The target is a bacterial PIN domain protein.

Target sequence: MNFLLDTHTLLWSLFEPTRLGRKGAEILGNADETIFVSVVSFWELSLKYSIGRLELNNVGPEDFPCLVRQAGFEVLPLAEADAATFHHLPRLEHKDPFDCLLIWQAISRKLTFISQDKACAAYKKQGLKVIW

Starting minibinder: MSREEKLEEMLKKLEKINPILASRLKKKISEDEERKKLLEKHVKDVSDYDPEEIMIAFIRMFQKVEKEQENQ

Modelled complex:
């Protein structure tokens, strides 16, 4: 089974693993599981850092692709189809575009989404599998 | 202490602060001897008591390994 991290789960898995949910920590700690990190998360980190909404100590946003690869996660590119078919995902209230695109990648590529955000449950009707 | 032994010691320290990363990194180096050798080349002595120092050391090792893997 293949998994996709949301951006907060990525940060916690690298720097604050005690903040992970029990099931997410179990999956992430199983090195036989394939864990994807999307380039969408790299974009989110870079944007939020640039506008002062994210603080990073001793690393910059440009370091994350290397950290992800060397830590044994897989980088998931944003394919043409991911971007072009995003309109099929219903827009729910206050979901930011990064979260929506991550959710769409998880649905369309049949990846199980590891996220604490309970608002993701609304996307189960759209095919989202989510754990924490 | 050999570079291999130093890497093992750093991995034990990483395991104490982030067992998720330690588990995944150990698997990756068990599957890729060239990567293991590059990590051993860049291994550093770090404090037993400072989790931030341990993590920074790994980040810098990762950066060096990746730059060498990009060379052709």
């Amino acid at each position: 089974m293949n998994f996709l991290l949301d951006t907060h789960t990525l940060l916690w898995s690298l720097f604050e693993p005690t903040r992970l949910g029990r099931k997410g920590a179990e999956i992430l700690g199983n090195a036989d599981e394939t864990i994807f990190v999307s380039v969408v998360s790299f974009w989110e980190l870079s944007l939020k850092y640039s506008i002062g909404r994210l603080e990073l100590n001793n690393v910059g946003p440009e370091d994350f692709p290397c950290l992800v690869r060397q830590a044994g996660f897989e980088v998931l590119p944003l394919a043409e189809a991911d971007a072009a078919t995003f309109h099929h995902l219903p827009r729910l209230e206050h979901k930011d575009p990064f979260d929506c695109l991550l959710i769409w990648q998880a649905i369309s590529r049949k990846l199980t989404f590891i996220s604490q955000d309970k608002a993701c449950a609304a996307y189960k009707k759209q095919g989202l599998k989510v754990i924490w | 202490m050999s570079r291999e032994e130093k890497l093992e010691e750093m991995l034990k320290k990483l395991e104490k602060i982030n067992p998720i990363l330690a588990s995944r990194l150990k698997k990756k180096i068990s599957e890729d001897e060239e990567r293991k050798k590059l990590l051993e080349k860049h291994v550093k002595d770090v404090s037993d008591y400072d989790p931030e120092e341990i993590m920074i050391a790994f980040i810098r090792m990762f950066q060096k390994v990746e730059k060498e893997q990009e060379n052709q």

All structures and binding effects here are computed, and only experiments could confirm them.

## Mutant 1

Q: Would I20F/Q63K hurt the binder's grip on the target?

A: No, it is predicted to improve it. In binder helix 2, Phe20 keeps isoleucine's packing against target Leu28 and Gly29 and also reaches Ala25. In helix 4, Lys63 replaces a hydrogen bond to target Asp63 with a salt bridge. Either swap could explain the gain. This mutant becomes the parent, the design on which further swaps are made.

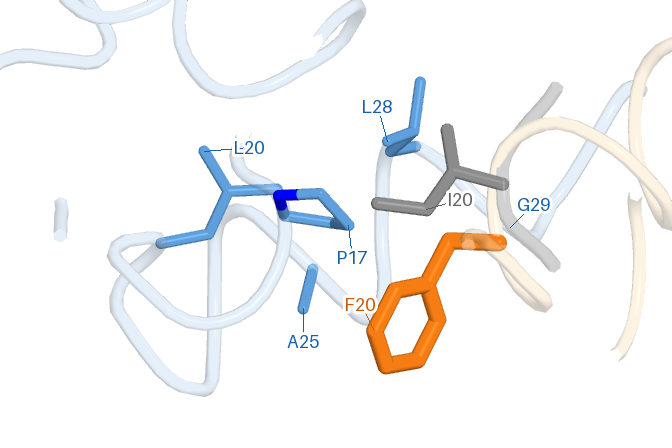
I20F beside target Pro17, Ala25, Leu28 and Gly29, with the old side chain gray, the new one orange and target residues blue. Throughout, dashed lines are the polar contacts of just the one model drawn; the discussion ignores those that don't recur across predictions.

## Mutant 2

Q: Is R35F likely to harm binding?

A: No, it is likely beneficial. In binder helix 3, Arg35 hydrogen-bonds to the backbone of target Gln70, whereas Phe35 packs against that residue, suggesting that a broad nonpolar face suits this spot. Binder Phe20 also gains contact with target Pro17. This is the new parent.

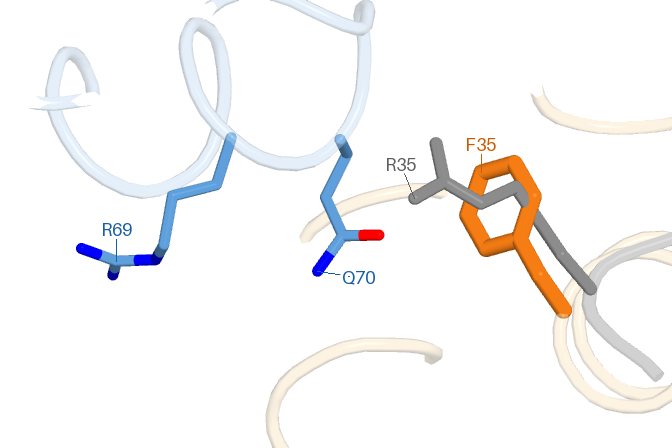
R35F beside target Arg69 and Gln70.

## Mutant 3

Q: Can I order F35Y/F62Y without worrying about losing binding?

A: No, predicted binding drops sharply. Each binder ring gains a hydroxyl. Tyr35 adds a hydrogen bond to target Gln70, but Tyr62 loses target Ala71, and binder Glu66 loses its own bond to Gln70. The polar groups may disturb a snug fit, though neither can be blamed alone. The parent stays.

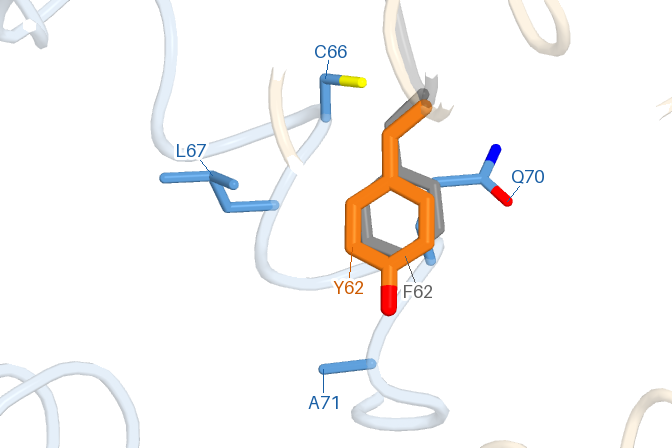
F62Y among target Cys66, Leu67, Gln70 and Ala71.

## Mutant 4

Q: Is Q69E going to bind the target worse?

A: Yes, it is predicted to be worse. In helix 4, Glu69 still hydrogen-bonds to target Gln70, but binder Glu66 stops doing so, and binder Met55 loses target Leu67. Another negative charge near Glu66 may unsettle the helix. Gln69 is retained.

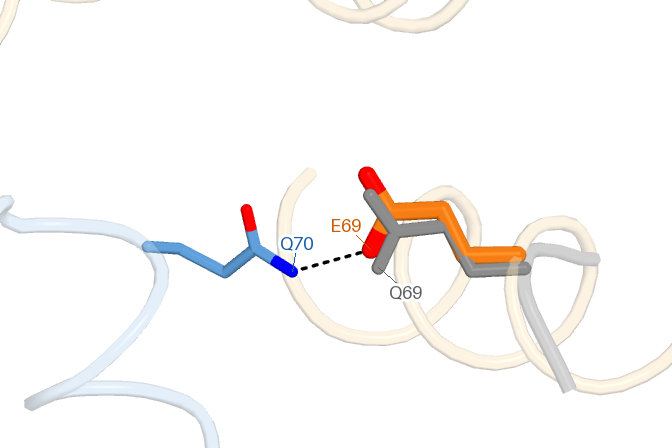
Q69E beside target Gln70.

## Mutant 5

Q: What would you expect from S23A?

A: Expect roughly unchanged binding. Binder Ser23 hydrogen-bonds to the backbone of target Gly29, while alanine only grazes Gly29 and Ala31. The bond may be worth little, or alanine's preference for helices may compensate. The parent keeps serine.

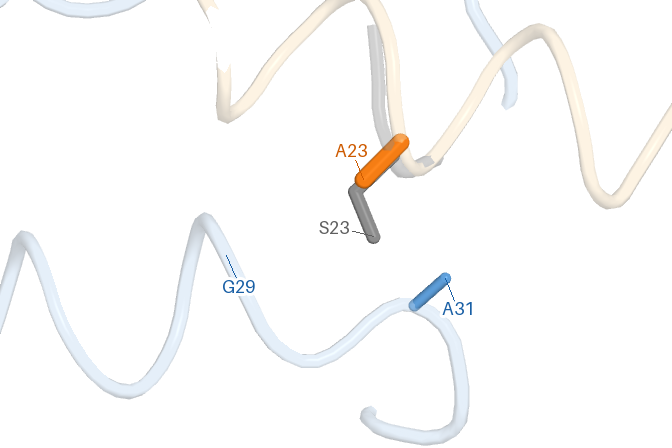
S23A beside target Gly29 and Ala31.

## Mutant 6

Q: F35M/E66N would impair recognition of the target. True?

A: True, and severely, by prediction. Binder Met35 still packs against target Gln70. Asn66 stays against target Cys66 but, shorter and uncharged, loses glutamate's salt bridge to Arg69 and hydrogen bond to Gln70. That is a plausible cause, though losing the ring at 35 may contribute. Neither swap is kept.

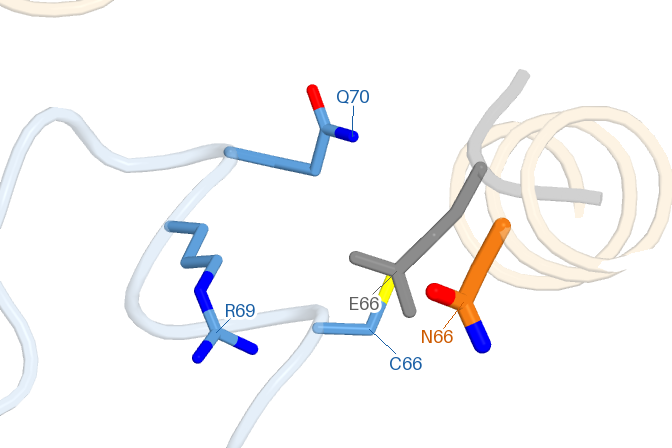
E66N beside target Cys66, Arg69 and Gln70.

## Mutant 7

Q: Would N18Y/I59Q loosen the binder's hold?

A: Yes, predicted binding is far weaker, and the binder cannot be placed reliably. In the parent, loop residue Asn18 hydrogen-bonds to the backbone of target Ser13 and Leu14, and Ile59 packs against target Phe15 and Leu67. Tyrosine may be too bulky for the first job and glutamine too polar for the second. The parent stands.

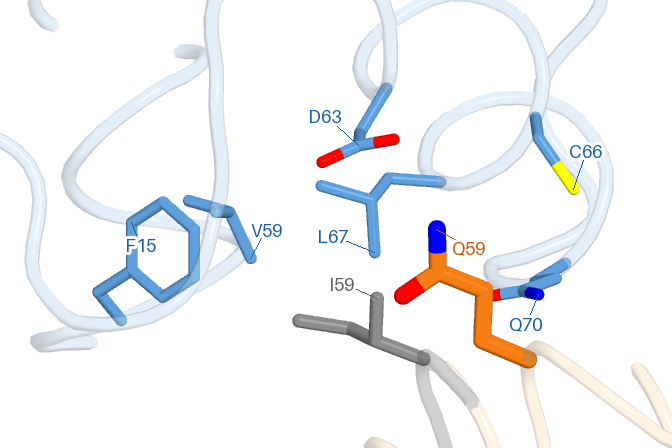
I59Q among target Phe15, Val59, Asp63 and Leu67.

## Mutant 8

Q: Is K28R/F62Y/K63M/E66R likely to be harmful?

A: Yes, likely very harmful, with no trustworthy bound structure. Met63 cannot keep the salt bridge to target Asp63, and Arg66 puts a positive charge where glutamate pairs with target Arg69. The swaps also alter binder Lys28, which bonds to Arg69's backbone, and the packing ring at 62, so blame is uncertain. None is kept.

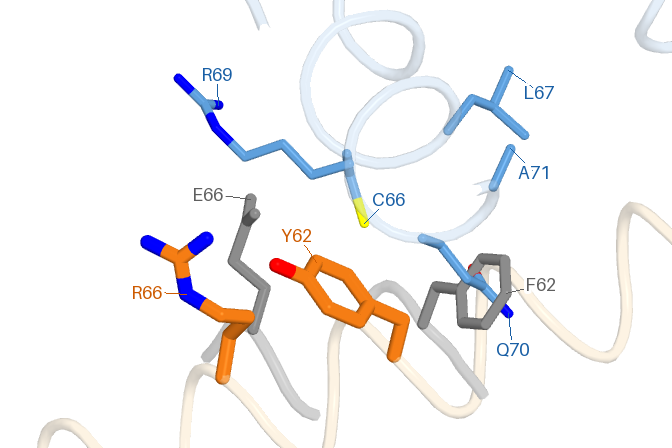
F62Y and E66R near target Cys66, Leu67, Arg69, Gln70 and Ala71.

## Mutant 9

Q: Can I safely order N18H/K27N?

A: No, binding is expected to fall steeply, and the model finds no convincing placement. Histidine may not reproduce binder Asn18's bonds to the target backbone, while Asn27 lacks the charge for lysine's salt bridge to target Asp32. The parent is unchanged.

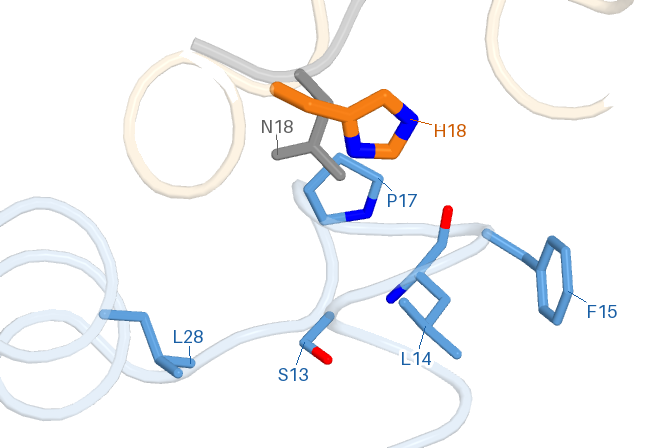
N18H near target Ser13, Leu14, Phe15 and Pro17.

## Mutant 10

Q: Will E9L/L25I/H42Y/E52Q bind the target worse?

A: No, it is predicted to bind better. In helix 2, Leu25 only brushes target Gln70 and Ala71, whereas Ile25 packs against Ala71. Binder positions 9, 42 and 52 make no lasting target contact before or after. The tighter packing may help, but indirect effects of the other swaps cannot be excluded. All four enter the new parent.

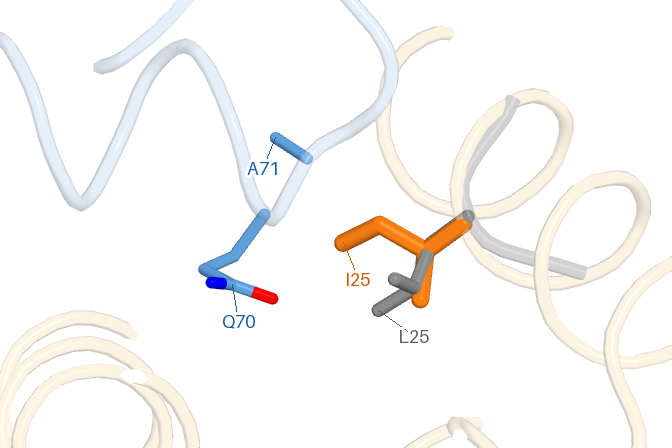
L25I beside target Gln70 and Ala71.

## Mutant 11

Q: What should I expect from N18G/R24L/I59V/F62A?

A: Expect much weaker binding, with no dependable bound structure. Binder Arg24 hydrogen-bonds to the backbone of target Leu28, Asn30 and Glu33, which leucine's side chain cannot do. Gly18 gives up the bonding amide, while Val59 and Ala62 shrink side chains that cover target Leu67. Any of these could matter, and the parent stays.

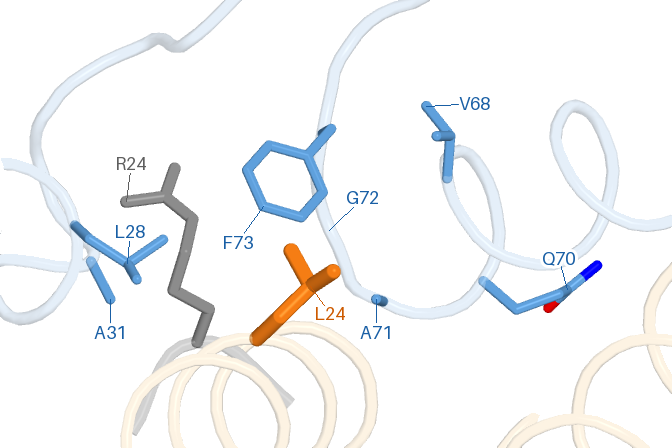
R24L, laid onto the parent's pose, near target Leu28, Ala31, Ala71 and Phe73.

## Mutant 12

Q: F20L/I25V would impair recognition. True or false?

A: True, according to the prediction. Binder Leu20 keeps target Ala25, Leu28 and Gly29 but no longer reaches Pro17. Val25 still packs against target Ala71. Both side chains are smaller, so reduced packing is a reasonable guess. The mutant is set aside.

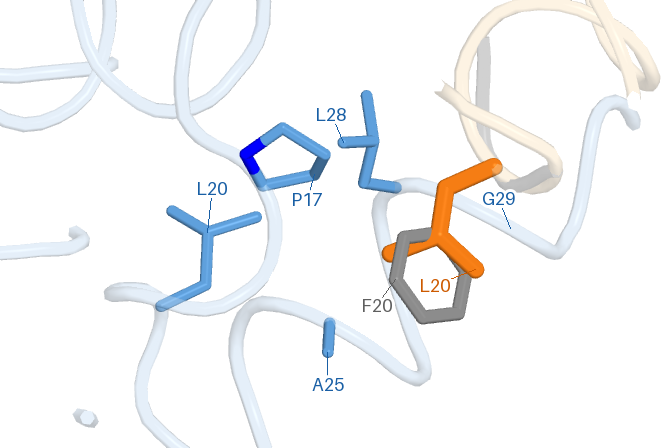
F20L beside target Pro17, Ala25, Leu28 and Gly29.

## Mutant 13

Q: Would F20M/K28R/I56V/E66R hurt the binder's grip?

A: Yes, a large loss is predicted. Binder Met20 trades target Pro17 for target Leu20, Arg28 adds hydrogen bonds to target Gln70, and Val56 still meets target Asn58. Arg66, however, replaces the salt bridge to target Arg69 with neighbouring positive charges. That repulsion may outweigh the added bonds, although it is not tested alone. The parent remains.

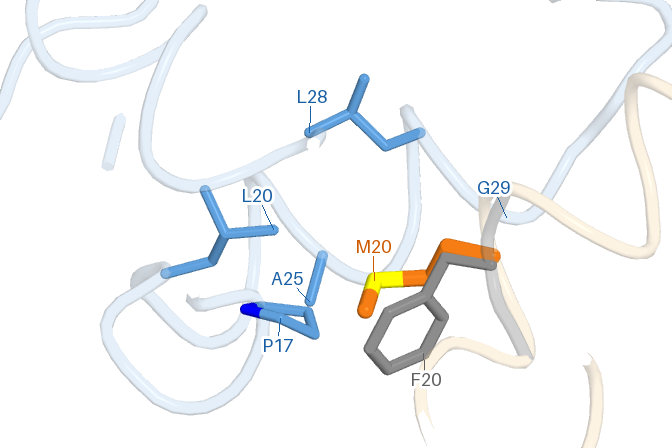
F20M among target Pro17, Leu20, Ala25, Leu28 and Gly29.

## Mutant 14

Q: Is S23E/R24E likely to harm binding?

A: Yes, likely a great deal, and the binder's position becomes uncertain. Glutamate cannot donate binder Arg24's hydrogen bonds to the target backbone, and both new negative charges would lie near a loop carrying target Asp32 and Glu33. Since Ser23 tolerates alanine, the arginine is the stronger suspect, but Glu23 could do its own damage. Both swaps are dropped.

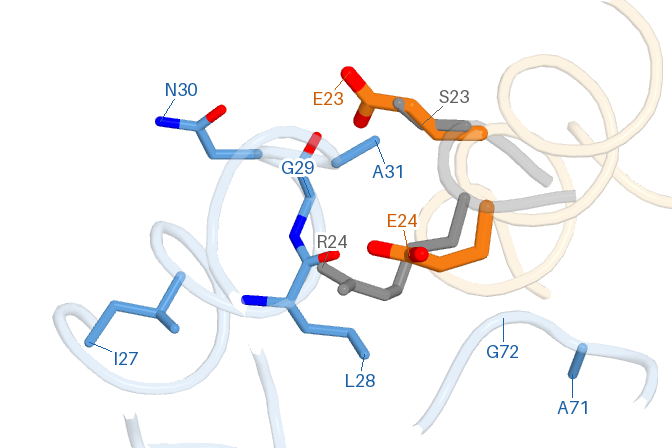
S23E and R24E, laid onto the parent's pose, near target Leu28, Gly29, Asn30 and Ala31.

## Mutant 15

Q: Can I order N18Q/R24W/K28I/I56L without risking binding?

A: No, computed binding falls heavily, leaving no reliable placement. Binder Asn18, Arg24 and Lys28 all hydrogen-bond to the target backbone. Glutamine changes the reach, tryptophan the shape, and isoleucine removes the donor, so several anchors may fail together. Leu56 also reshapes the side chain facing target Asn58. The parent is retained.

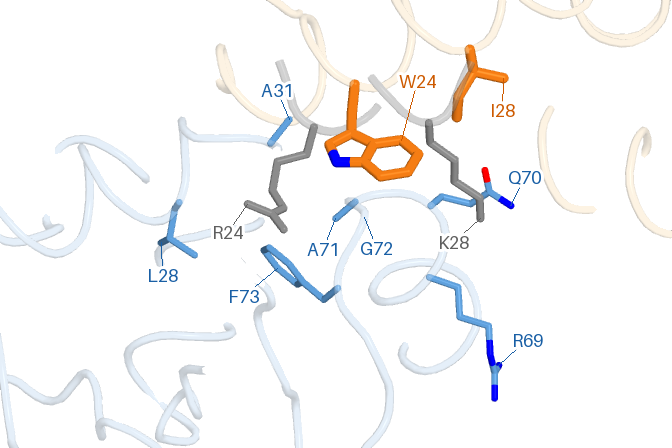
R24W and K28I near target Leu28, Ala31, Arg69, Gln70 and Phe73.

## Mutant 16

Q: Is F20L going to bind the target worse?

A: Yes, the model rates it worse. Binder Leu20 again loses target Pro17, and new contacts between binder Lys28 and target Gln70 do not compensate. The ring's wider coverage seems valuable, and this swap alone could account for the loss in mutant 12. Phe20 stays.

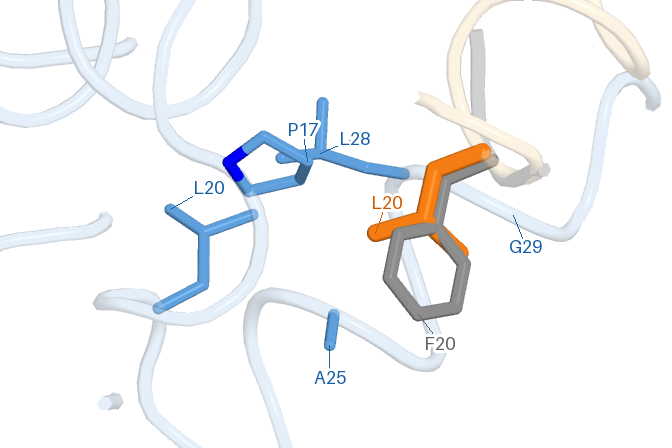
F20L near target Pro17, Leu20, Ala25, Leu28 and Gly29.

## Mutant 17

Q: What would you expect from I17M/S23T/F62N/E66L?

A: Expect far weaker binding. Binder position 17 only skims target Pro17 either way, and Thr23 loses the bond to target Gly29. Asn62 touches target Cys66 and Gln70 but gives up Leu67 and Ala71, while Leu66 has no stable contact at all. The helix 4 losses are the likeliest cause. The parent stays.

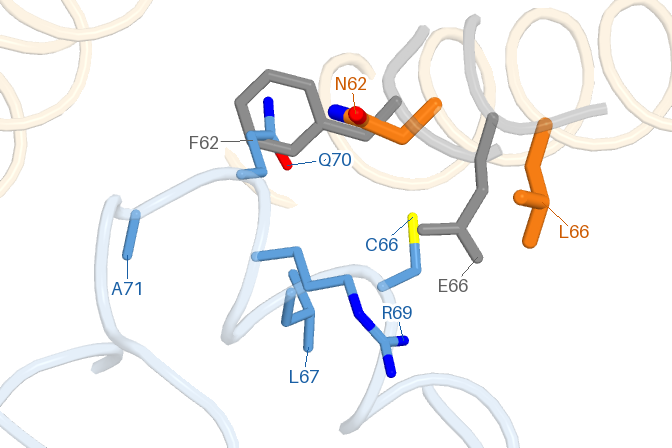
F62N and E66L near target Cys66, Leu67, Arg69, Gln70 and Ala71.

## The final design

Mutant 10 is the best overall, carrying E9L/I20F/L25I/R35F/H42Y/E52Q/Q63K. It is predicted to bind far better than the starting design, with a confidently modelled interface.

Final sequence: MSREEKLELMLKKLEKINPFLASRIKKKISEDEEFKKLLEKYVKDVSDYDPQEIMIAFIRMFKKVEKEQENQ

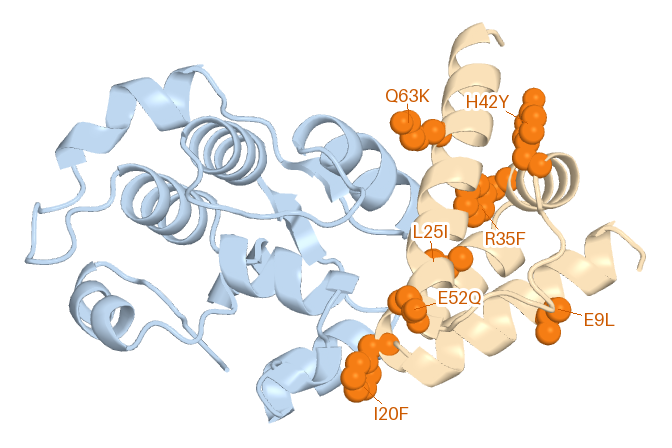
The final complex, with the target pale blue, the binder pale orange and side chains that differ from the start as orange spheres.

## What the target wants

The predictions favor nonpolar packing framed by well-placed polar groups. Binder Phe20 covers target Pro17, Ala25, Leu28 and Gly29, and Phe35 lies against target Gln70; single swaps support both rings. Binder Ile25, Met55, Ile59 and Phe62 supply hydrophobic bulk around target Leu67 and Ala71.

Among polar residues, the predictions favor keeping binder Asn18 and Arg24 to bond with the target backbone, and neutral Gln69 beside target Gln70. They also favor opposite charges: binder Lys27 with target Asp32, Lys63 with Asp63, and Glu66 with Arg69. Binder position 23 accepts serine or alanine.

They argue against leucine at binder position 20, glutamate at 69, polar groups at 62, and replacing Asn18, Arg24 or Glu66. Only the first two warnings rest on single swaps; the others are inferred from mutants with several changes.